The target is a hymenopteran homolog of the UPF0235 protein C15orf40. Its binding site consists mainly of loops, one of them rich in arginine, bordered by strand and helix residues.

Target sequence: MLTRFTNGYRHLITTREMSKQRSAKNEKARKAATTTDNRSTGPVVYDKDGNVAIKIQAKPGAKCNNITDISDEAVGVAISAPPTEGEANAELTKYLASIFGLRKSDVSLDRGSRSRQKVVTVTGITTDQVLEKLKVEMQN

Starting 87-residue minibinder: SSRARRLADELERMIERWEENGRDDEELDDINMYMMYVVDKGFGEENRRKAQRALDEYFDVVENYDLSDEEVLEREREFLRKAYELA

Backbone model:
């Protein structure tokens, strides 16, 4: 009974064939590490094009925009917009542009990811400048 | 709790709308953020930890496998059922 194994209560990932077909995300992460291994690891890195990519853990529906933490995995960002109708994503990019002193067109949210973390790409700034501005904002 | 129930009801409506509107990736992203919002705002400490584990299981699957939209919908509904159970 084929459909039973795809969705019947025992769709525990541990036993399904889908575990053998890892997502393209894992392959891309390996290739990205090859291009930037010596310059940075962590949540703020250069991408292949020399732009800055920031891993974001967003927390929508906050009273105020804030940088809540900077860990090895992600930058935590509280967002003062609800997680509906794209409002939180729009507020995230606007907030980051404001922090970095950049135009909204210089800040891009990567689309199509199903990850709990978001990736934001910024142009016209260095990783050191990004980290400095995030740390300043976190202390406010 | 009535707050947890109200948040789960809204999540259910968002999932239904996503299914009906062609399963757009931007709406899915809103749903994923709303799941986090439900966990953060809907429960006291003990049930929040249980809801967080269910959320982690959801993301572990949808991040690491190339799921069809139907399979994502099944996982959204698994999380929703857990949220109602804890509500």
């Amino acid at each position: 009974m084929l459909t039973r194994f795809t969705n019947g209560y025992r769709h525990l990932i541990t036993t399904r064939e889908m575990s053998k077909q890892r997502s393209a995300k894992n392959e891309k992460a390996r290739k990205a590490a090859t291009t930037t291994d010596n310059r940075s690891t962590g949540p703020v890195v250069y991408d292949k094009d020399g732009n800055v990519a920031i891993k974001i853990q967003a927390k929508p529906g906050a009273k105020c925009n804030n940088i809540t933490d900077i860990s090895d995995e992600a930058v935590g960002v509280a967002i003062s917009a609800p997680p509906t109708e794209g409002e939180a994503n729009a507020e995230l990019t606007k907030y980051l542009a404001s922090i970095f002193g950049l135009r909204k067109s210089d800040v891009s949210l990567d689309r199509g990811s199903r990850s709990r973390q978001k990736v934001v790409t910024v142009t016209g700034i260095t990783t050191d400048q990004v980290l400095e501005k995030l740390k300043v904002e976190m202390q406010n | 709790s009535s707050r947890a129930r109200r948040l789960a009801d809204e999540l259910e409506r968002m999932i239904e709308r996503w299914e009906e509107n062609g399963r757009d990736d931007e709406e899915l992203d809103d749903i994923n953020m709303y799941m986090m919002y439900v966990v953060d705002k809907g429960f006291g400490e003990e049930n929040r930890r249980k809801a967080q584990r269910a959320l982690d299981e959801y993301f572990d699957v949808v991040e690491n496998y190339d799921l069809s939209d139907e399979e994502v919908l099944e996982r959204e509904r698994e999380f929703l059922r857990k949220a109602y159970e804890l509500a």

Initially, binder helix 2 lies against target Pro83 to Asn89 and reaches target Arg111 and Lys118, while helix 3 meets target Ser115 and Arg116. All structures and binding changes here are computed predictions, not measurements. Each candidate is built on and compared with the baseline, the best design so far. Residues belong to the binder unless marked as the target's.

## Candidate 1

Q: What do Met36Leu in helix 2 and Phe59Tyr in helix 3 do?

A: Predicted affinity hardly changes, so neither is kept. Leu36 settles against target Ala58, which methionine only grazes. Tyr59 retains phenylalanine's contacts and adds target Arg114, but Asp40 loses its salt bridge to target Lys59, perhaps cancelling the gains.

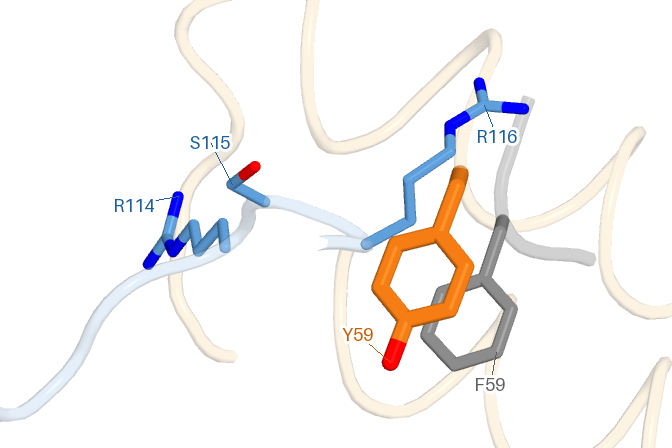
Phe59Tyr beside target Arg114, Ser115 and Arg116, with the old side chain gray, the new one orange and target residues blue. These views use one predicted model apiece and draw its polar contacts as dashes; the text counts only contacts that most of the models share.

## Candidate 2

Q: How do Phe59Glu and Glu63Asp, both in helix 3, fare?

A: The modelled interface deteriorates sharply, and the baseline stands. Both new acids pair with target Arg116, but Asp56 and Asp60 stop doing so. The shorter Asp63 also lacks glutamate's hydrogen bonds to target Ser115 and the Arg116 backbone. Extra charge seems a poor substitute for these bonds and an aromatic ring.

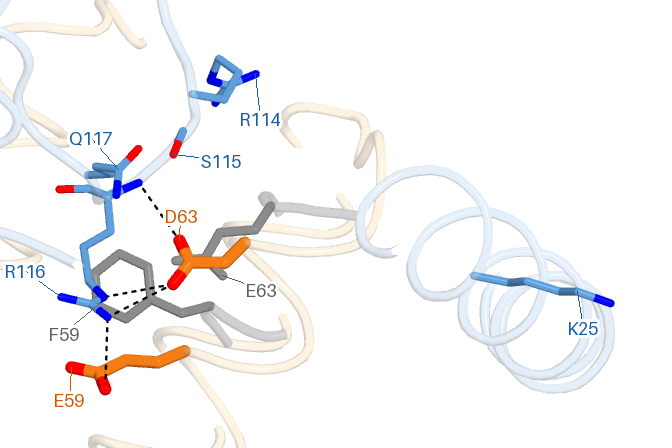
Phe59Glu and Glu63Asp near target Arg114, Ser115 and Arg116.

## Candidate 3

Q: What follows from Glu26Trp and Lys41Tyr in helix 2?

A: The candidate scores about level with the baseline and is dropped. Trp26 exchanges a salt bridge with target Arg111 for packing across target Leu109 and Arg111, possibly an even trade. Tyr41 only skims target Pro60 to Ala62.

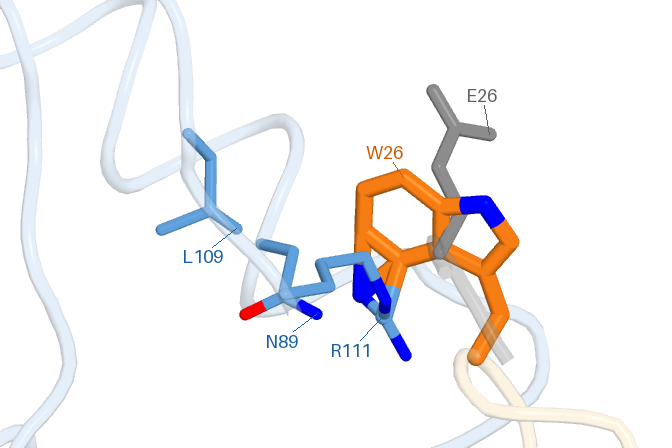
Glu26Trp with target Asn89, Leu109 and Arg111.

## Candidate 4

Q: What about Tyr65Glu in a loop and Arg75Leu in helix 4?

A: Predicted affinity rises, and both mutations enter the baseline. Neither old residue has a stable target contact. In the shifted pose, Leu75 rests against target Tyr9 and Glu65 brushes target Thr14. Leucine suits an aromatic neighbor, though either mutation could be responsible.

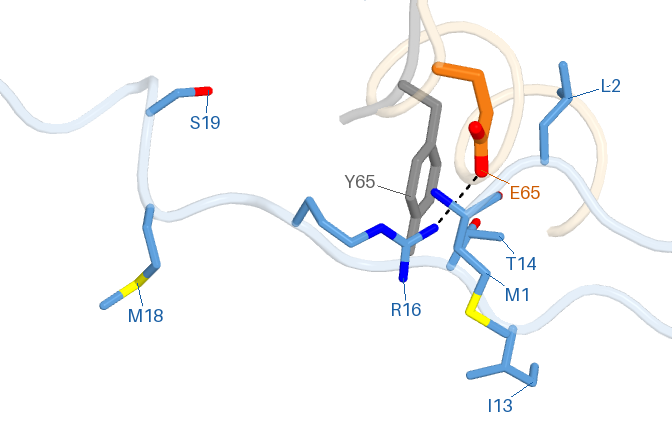
Tyr65Glu near target Ile13, Thr14 and Arg16.

## Candidate 5

Q: How does the design respond to Val62Arg in helix 3 and Lys82Ala in helix 4?

A: It scores below the baseline, so both are discarded. Arg62, like valine, lies against target Arg114, but probably suffers charge repulsion. Position 82 makes no lasting contact either way. As the binder moves, Asp29 and Asn32 lose hydrogen bonds to target Asn89 and Ser113, respectively.

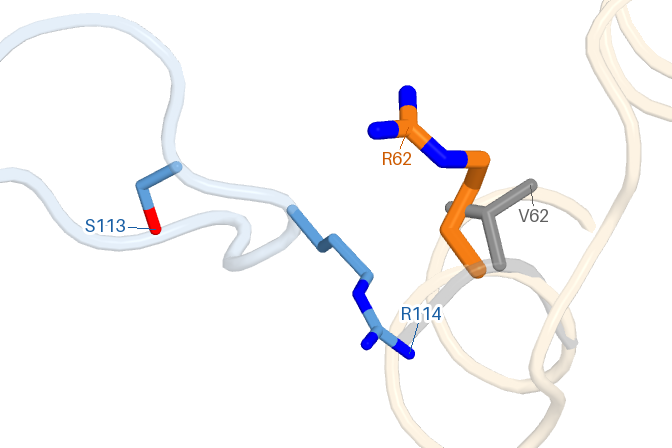
Val62Arg beside target Ser113 and Arg114, with the old binder overlaid on the new pose.

## Candidate 6

Q: What is the effect of Asp25Tyr and Glu26Ala in helix 2?

A: The pair is expected to hurt and is not kept. Tyr25 adds a hydrogen bond to the target Ser113 backbone, but Ala26 gives up contact with target Gly86. Asp29 also loses its bond to the target Gly112 backbone, so the rearrangement may cost more than it gains.

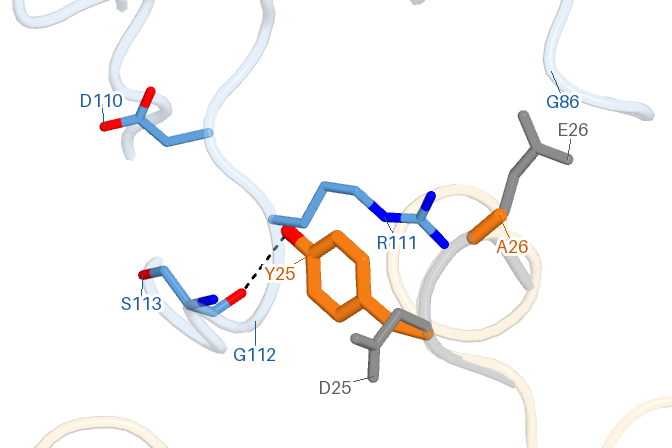
Asp25Tyr and Glu26Ala with target Gly86, Arg111, Gly112 and Ser113.

## Candidate 7

Q: Where do Glu20Arg in helix 1 and Phe59Trp in helix 3 lead?

A: The modelled interface improves, making this the baseline. Position 20 has no steady partner before or after. Trp59 covers target Ser115 and Arg116 as phenylalanine does, while Asp56 loses its bridge to that arginine. The larger ring may offer arginine a better surface, but the contacts alone do not explain the gain.

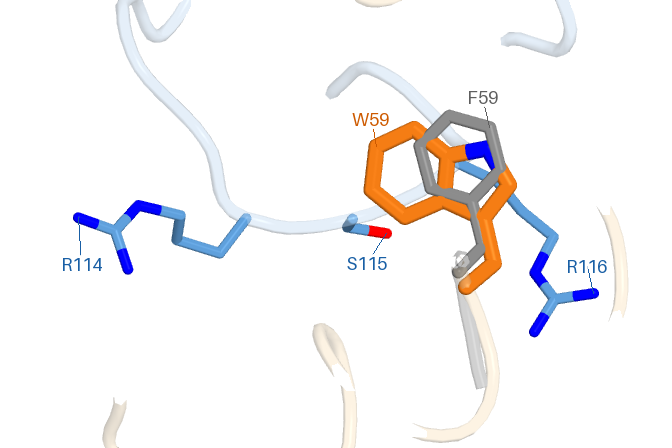
Phe59Trp beside target Arg114, Ser115 and Arg116, with the old binder overlaid on the new pose.

## Candidate 8

Q: What happens with Glu57Leu in helix 3 and Ser68Trp in a loop?

A: Predicted affinity falls, and the baseline stays. Position 57 remains out of steady contact, and Trp68, like serine, merely grazes target Arg114. The pose moves, but the contacts reveal no clear cause.

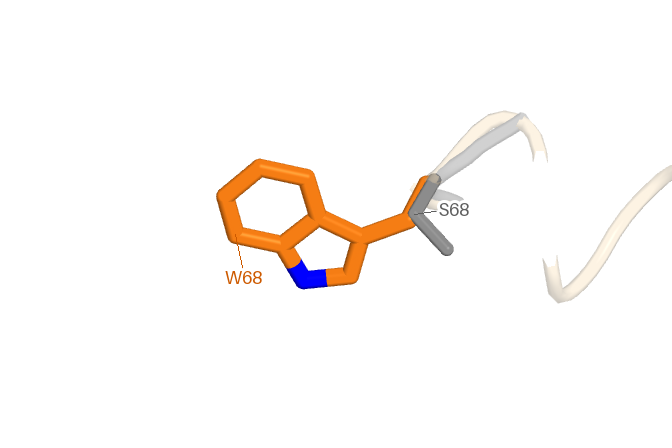
Ser68Trp, with the old binder overlaid on the new pose and no target residue close enough to draw.

## Candidate 9

Q: How do Asp30Asn in helix 2 and Asp66Glu in a loop compare with the baseline?

A: They score far below it and are dropped. Asp30 fits against target Pro83 and Thr84 and hydrogen-bonds to the backbone of target Glu85 and Gly86; Asn30 keeps only the last bond. A carboxylate probably suits this loop because both oxygens can accept bonds from backbone NH groups. Glu66 gains just a glancing contact with target Arg16.

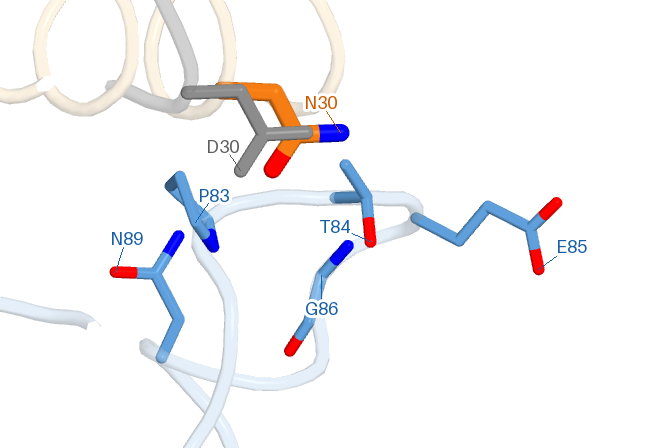
Asp30Asn at the target loop from Pro83 to Gly86.

## Candidate 10

Q: What comes of Met36Arg in helix 2 and Glu78Arg in helix 4?

A: The modelled interface deteriorates, so neither is retained. Arg36 loses methionine's packing against target Ala58 and Lys59, and Asp40's bridge to that lysine breaks. Positive charge may be unwelcome here. Position 78 has no stable contact in either form.

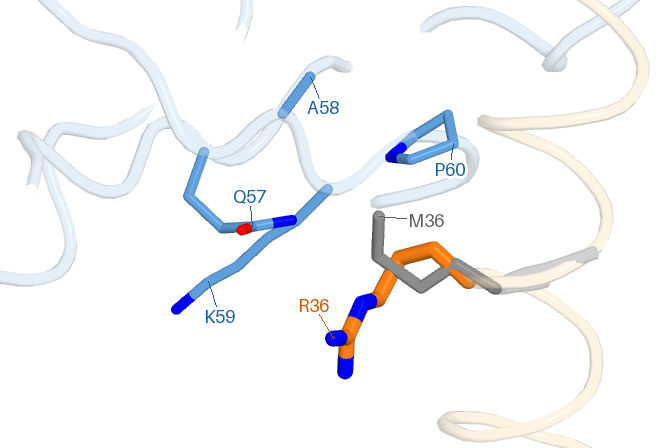
Met36Arg beside target Gln57, Ala58, Lys59 and Pro60.

## Candidate 11

Q: What if Trp59Phe and Leu75Arg restore two starting residues?

A: This reversal is expected to hurt, so Trp59 and Leu75 stay. Phe59 still meets target Ser115 and Arg116, but Asp29 loses its hold on target Arg111 and Gly112. Neither residue at position 75 has a steady partner in this comparison, which hints, without proof, that ring size at 59 matters.

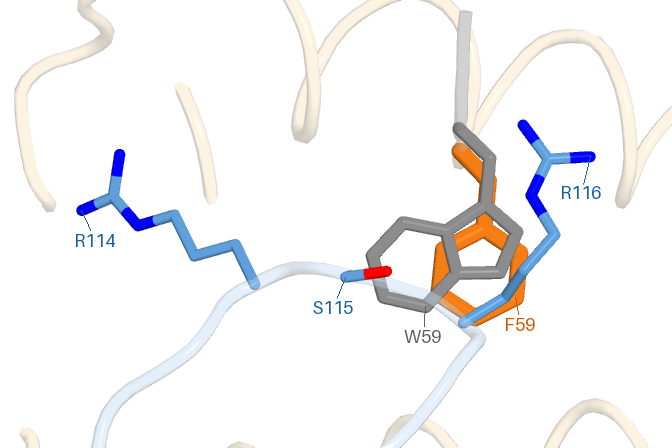
Trp59Phe with target Arg114, Ser115 and Arg116.

## Candidate 12

Q: How do Val62Asp in helix 3 and Glu65Asp in the following loop perform?

A: Predicted affinity falls steeply, and both are discarded. Asp62 loses valine's packing against target Arg114 and forms no salt bridge in return. Asp65 escapes Glu65's proximity to the like-charged target Glu17, but any relief appears outweighed by lost contacts in the shifted pose.

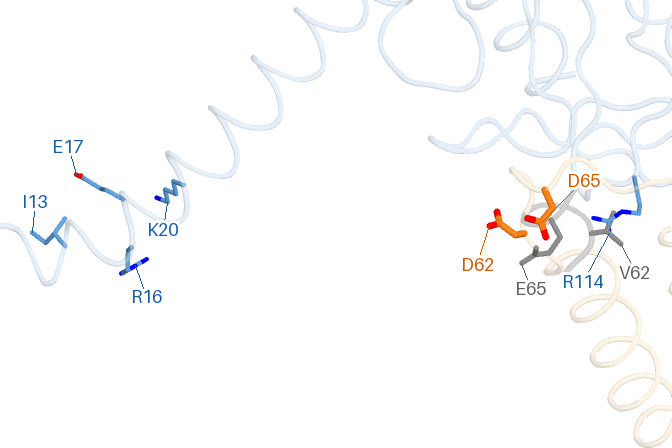
Val62Asp and Glu65Asp with target Arg16, Glu17 and Arg114.

## Candidate 13

Q: What do Arg20Glu in helix 1 and Leu28Met in helix 2 change?

A: Predicted affinity holds roughly steady, and the baseline remains. Met28 leans on target Arg114, whereas leucine meets target Gly112. Position 20 still lacks a partner, and its uneventful reversal suggests that Trp59 drives the gain in candidate 7.

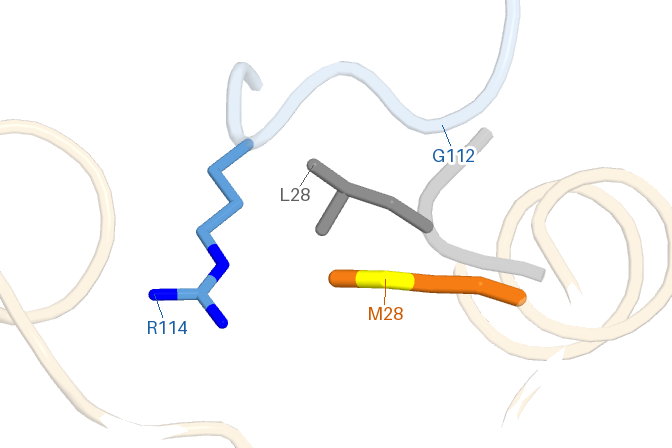
Leu28Met with target Gly112 and Arg114.

## Candidate 14

Q: What results from Asp30Tyr in helix 2 and Lys82Trp in helix 4?

A: The modelled interface deteriorates greatly, and neither is kept. Tyr30 touches target Glu85 and Gly86 but loses aspartate's hydrogen bonds to their backbone. Trp82 gains contact with target Phe5. As with Asn30, the missing bonds are a likely cause.

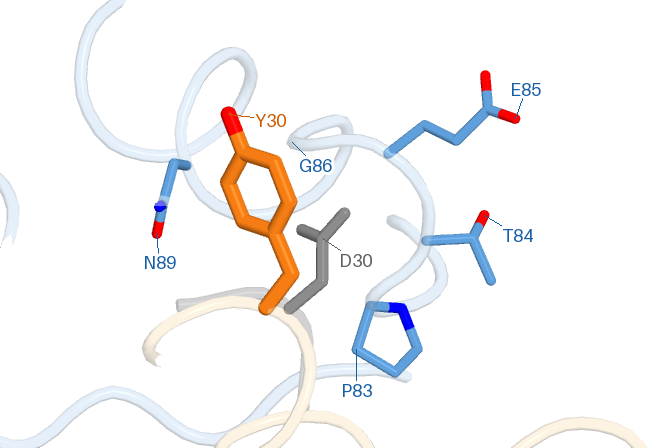
Asp30Tyr at the target loop from Pro83 to Gly86.

## Candidate 15

Q: How do Arg23Ala in a loop and Met36Ile in helix 2 fare?

A: The candidate scores above the baseline and replaces it. Position 23 makes no steady contact either way. Ile36 meets target Pro60 instead of target Ala58 and Lys59, and Tyr37 joins it there. Asp29 gains a salt bridge to target Lys118, while Asp40 loses its own to target Lys59. Since Leu36 brings no evident benefit in candidate 1, isoleucine's shape may matter beyond its hydrophobicity.

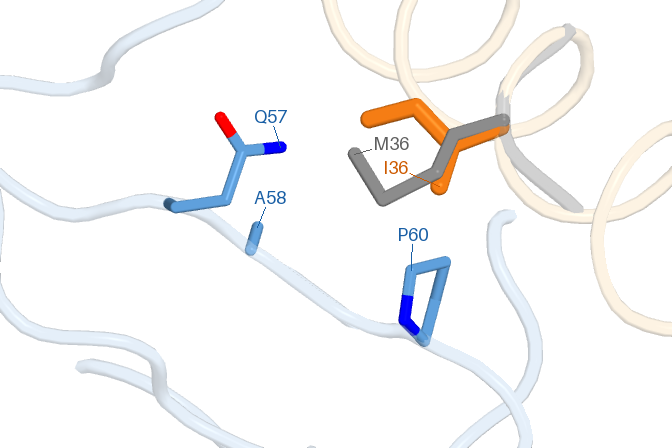
Met36Ile near target Gln57, Ala58 and Pro60, with the old binder overlaid on the new pose.

## Candidate 16

Q: What do Asp25Ser and Asp29Asn in helix 2 do?

A: They are expected to hurt badly, and the baseline stands. Ser25 loses aspartate's packing against target Arg111 and Gly112. Neutral Asn29 forfeits the salt bridge to target Lys118 and hydrogen bonds to target Asn89 and Gly112. That network probably needs the charge, although the mutations are not tested separately.

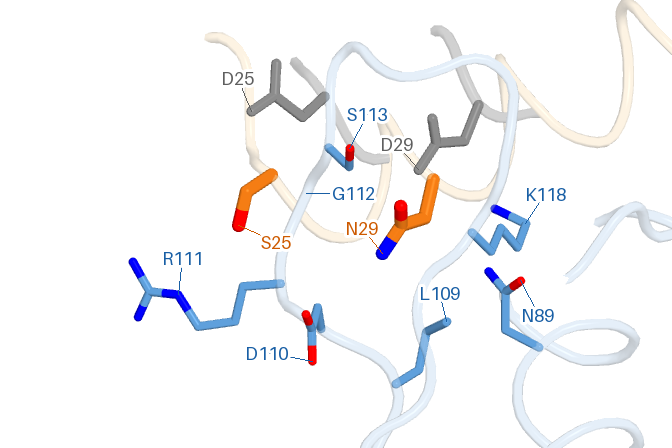
Asp25Ser and Asp29Asn with target Asn89, Arg111, Gly112 and Lys118.

## What the target wants

Candidate 15 is the overall best. It carries Glu20Arg, Arg23Ala, Met36Ile, Phe59Trp, Tyr65Glu and Arg75Leu, scores far above the start, and has a confidently predicted interface.

Final sequence: SSRARRLADELERMIERWERNGADDEELDDINMYMIYVVDKGFGEENRRKAQRALDEYWDVVENEDLSDEEVLELEREFLRKAYELA

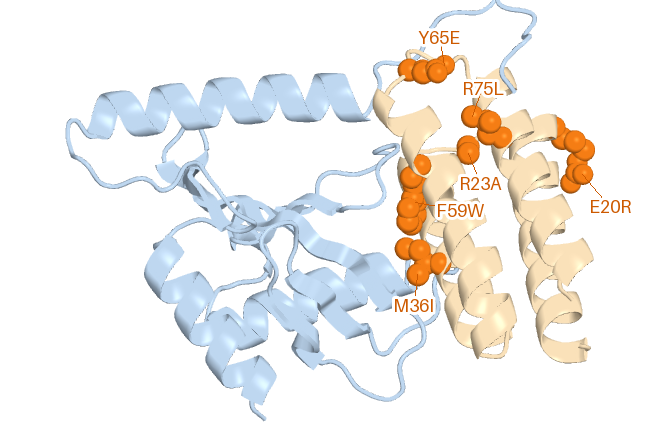
The final complex, with the target pale blue, the binder pale orange and side chains that differ from the start as orange spheres.

On helix 2, the predictions favor aspartate at 29, linking target Asn89, Gly112 and Lys118, and at 30, holding the backbone of target Glu85 and Gly86. Nonpolar and aromatic side chains complete this face: Met33 against target Ala58 and Ala88, Tyr34 against target Pro83, and Ile36 and Tyr37 against target Pro60.

Along the arginine-rich loop, they favor packing combined with acids. Trp59, Asp60 and Glu63 engage target Arg116, while Val62, Val72 and Asp69 engage target Arg114.

Because mutations come in pairs, individual preferences remain inferences. The predictions argue against replacing Asp29 or Asp30, even with asparagine, placing arginine at 36 or 62, or exchanging the packing side chains at 59 and 62 for acids.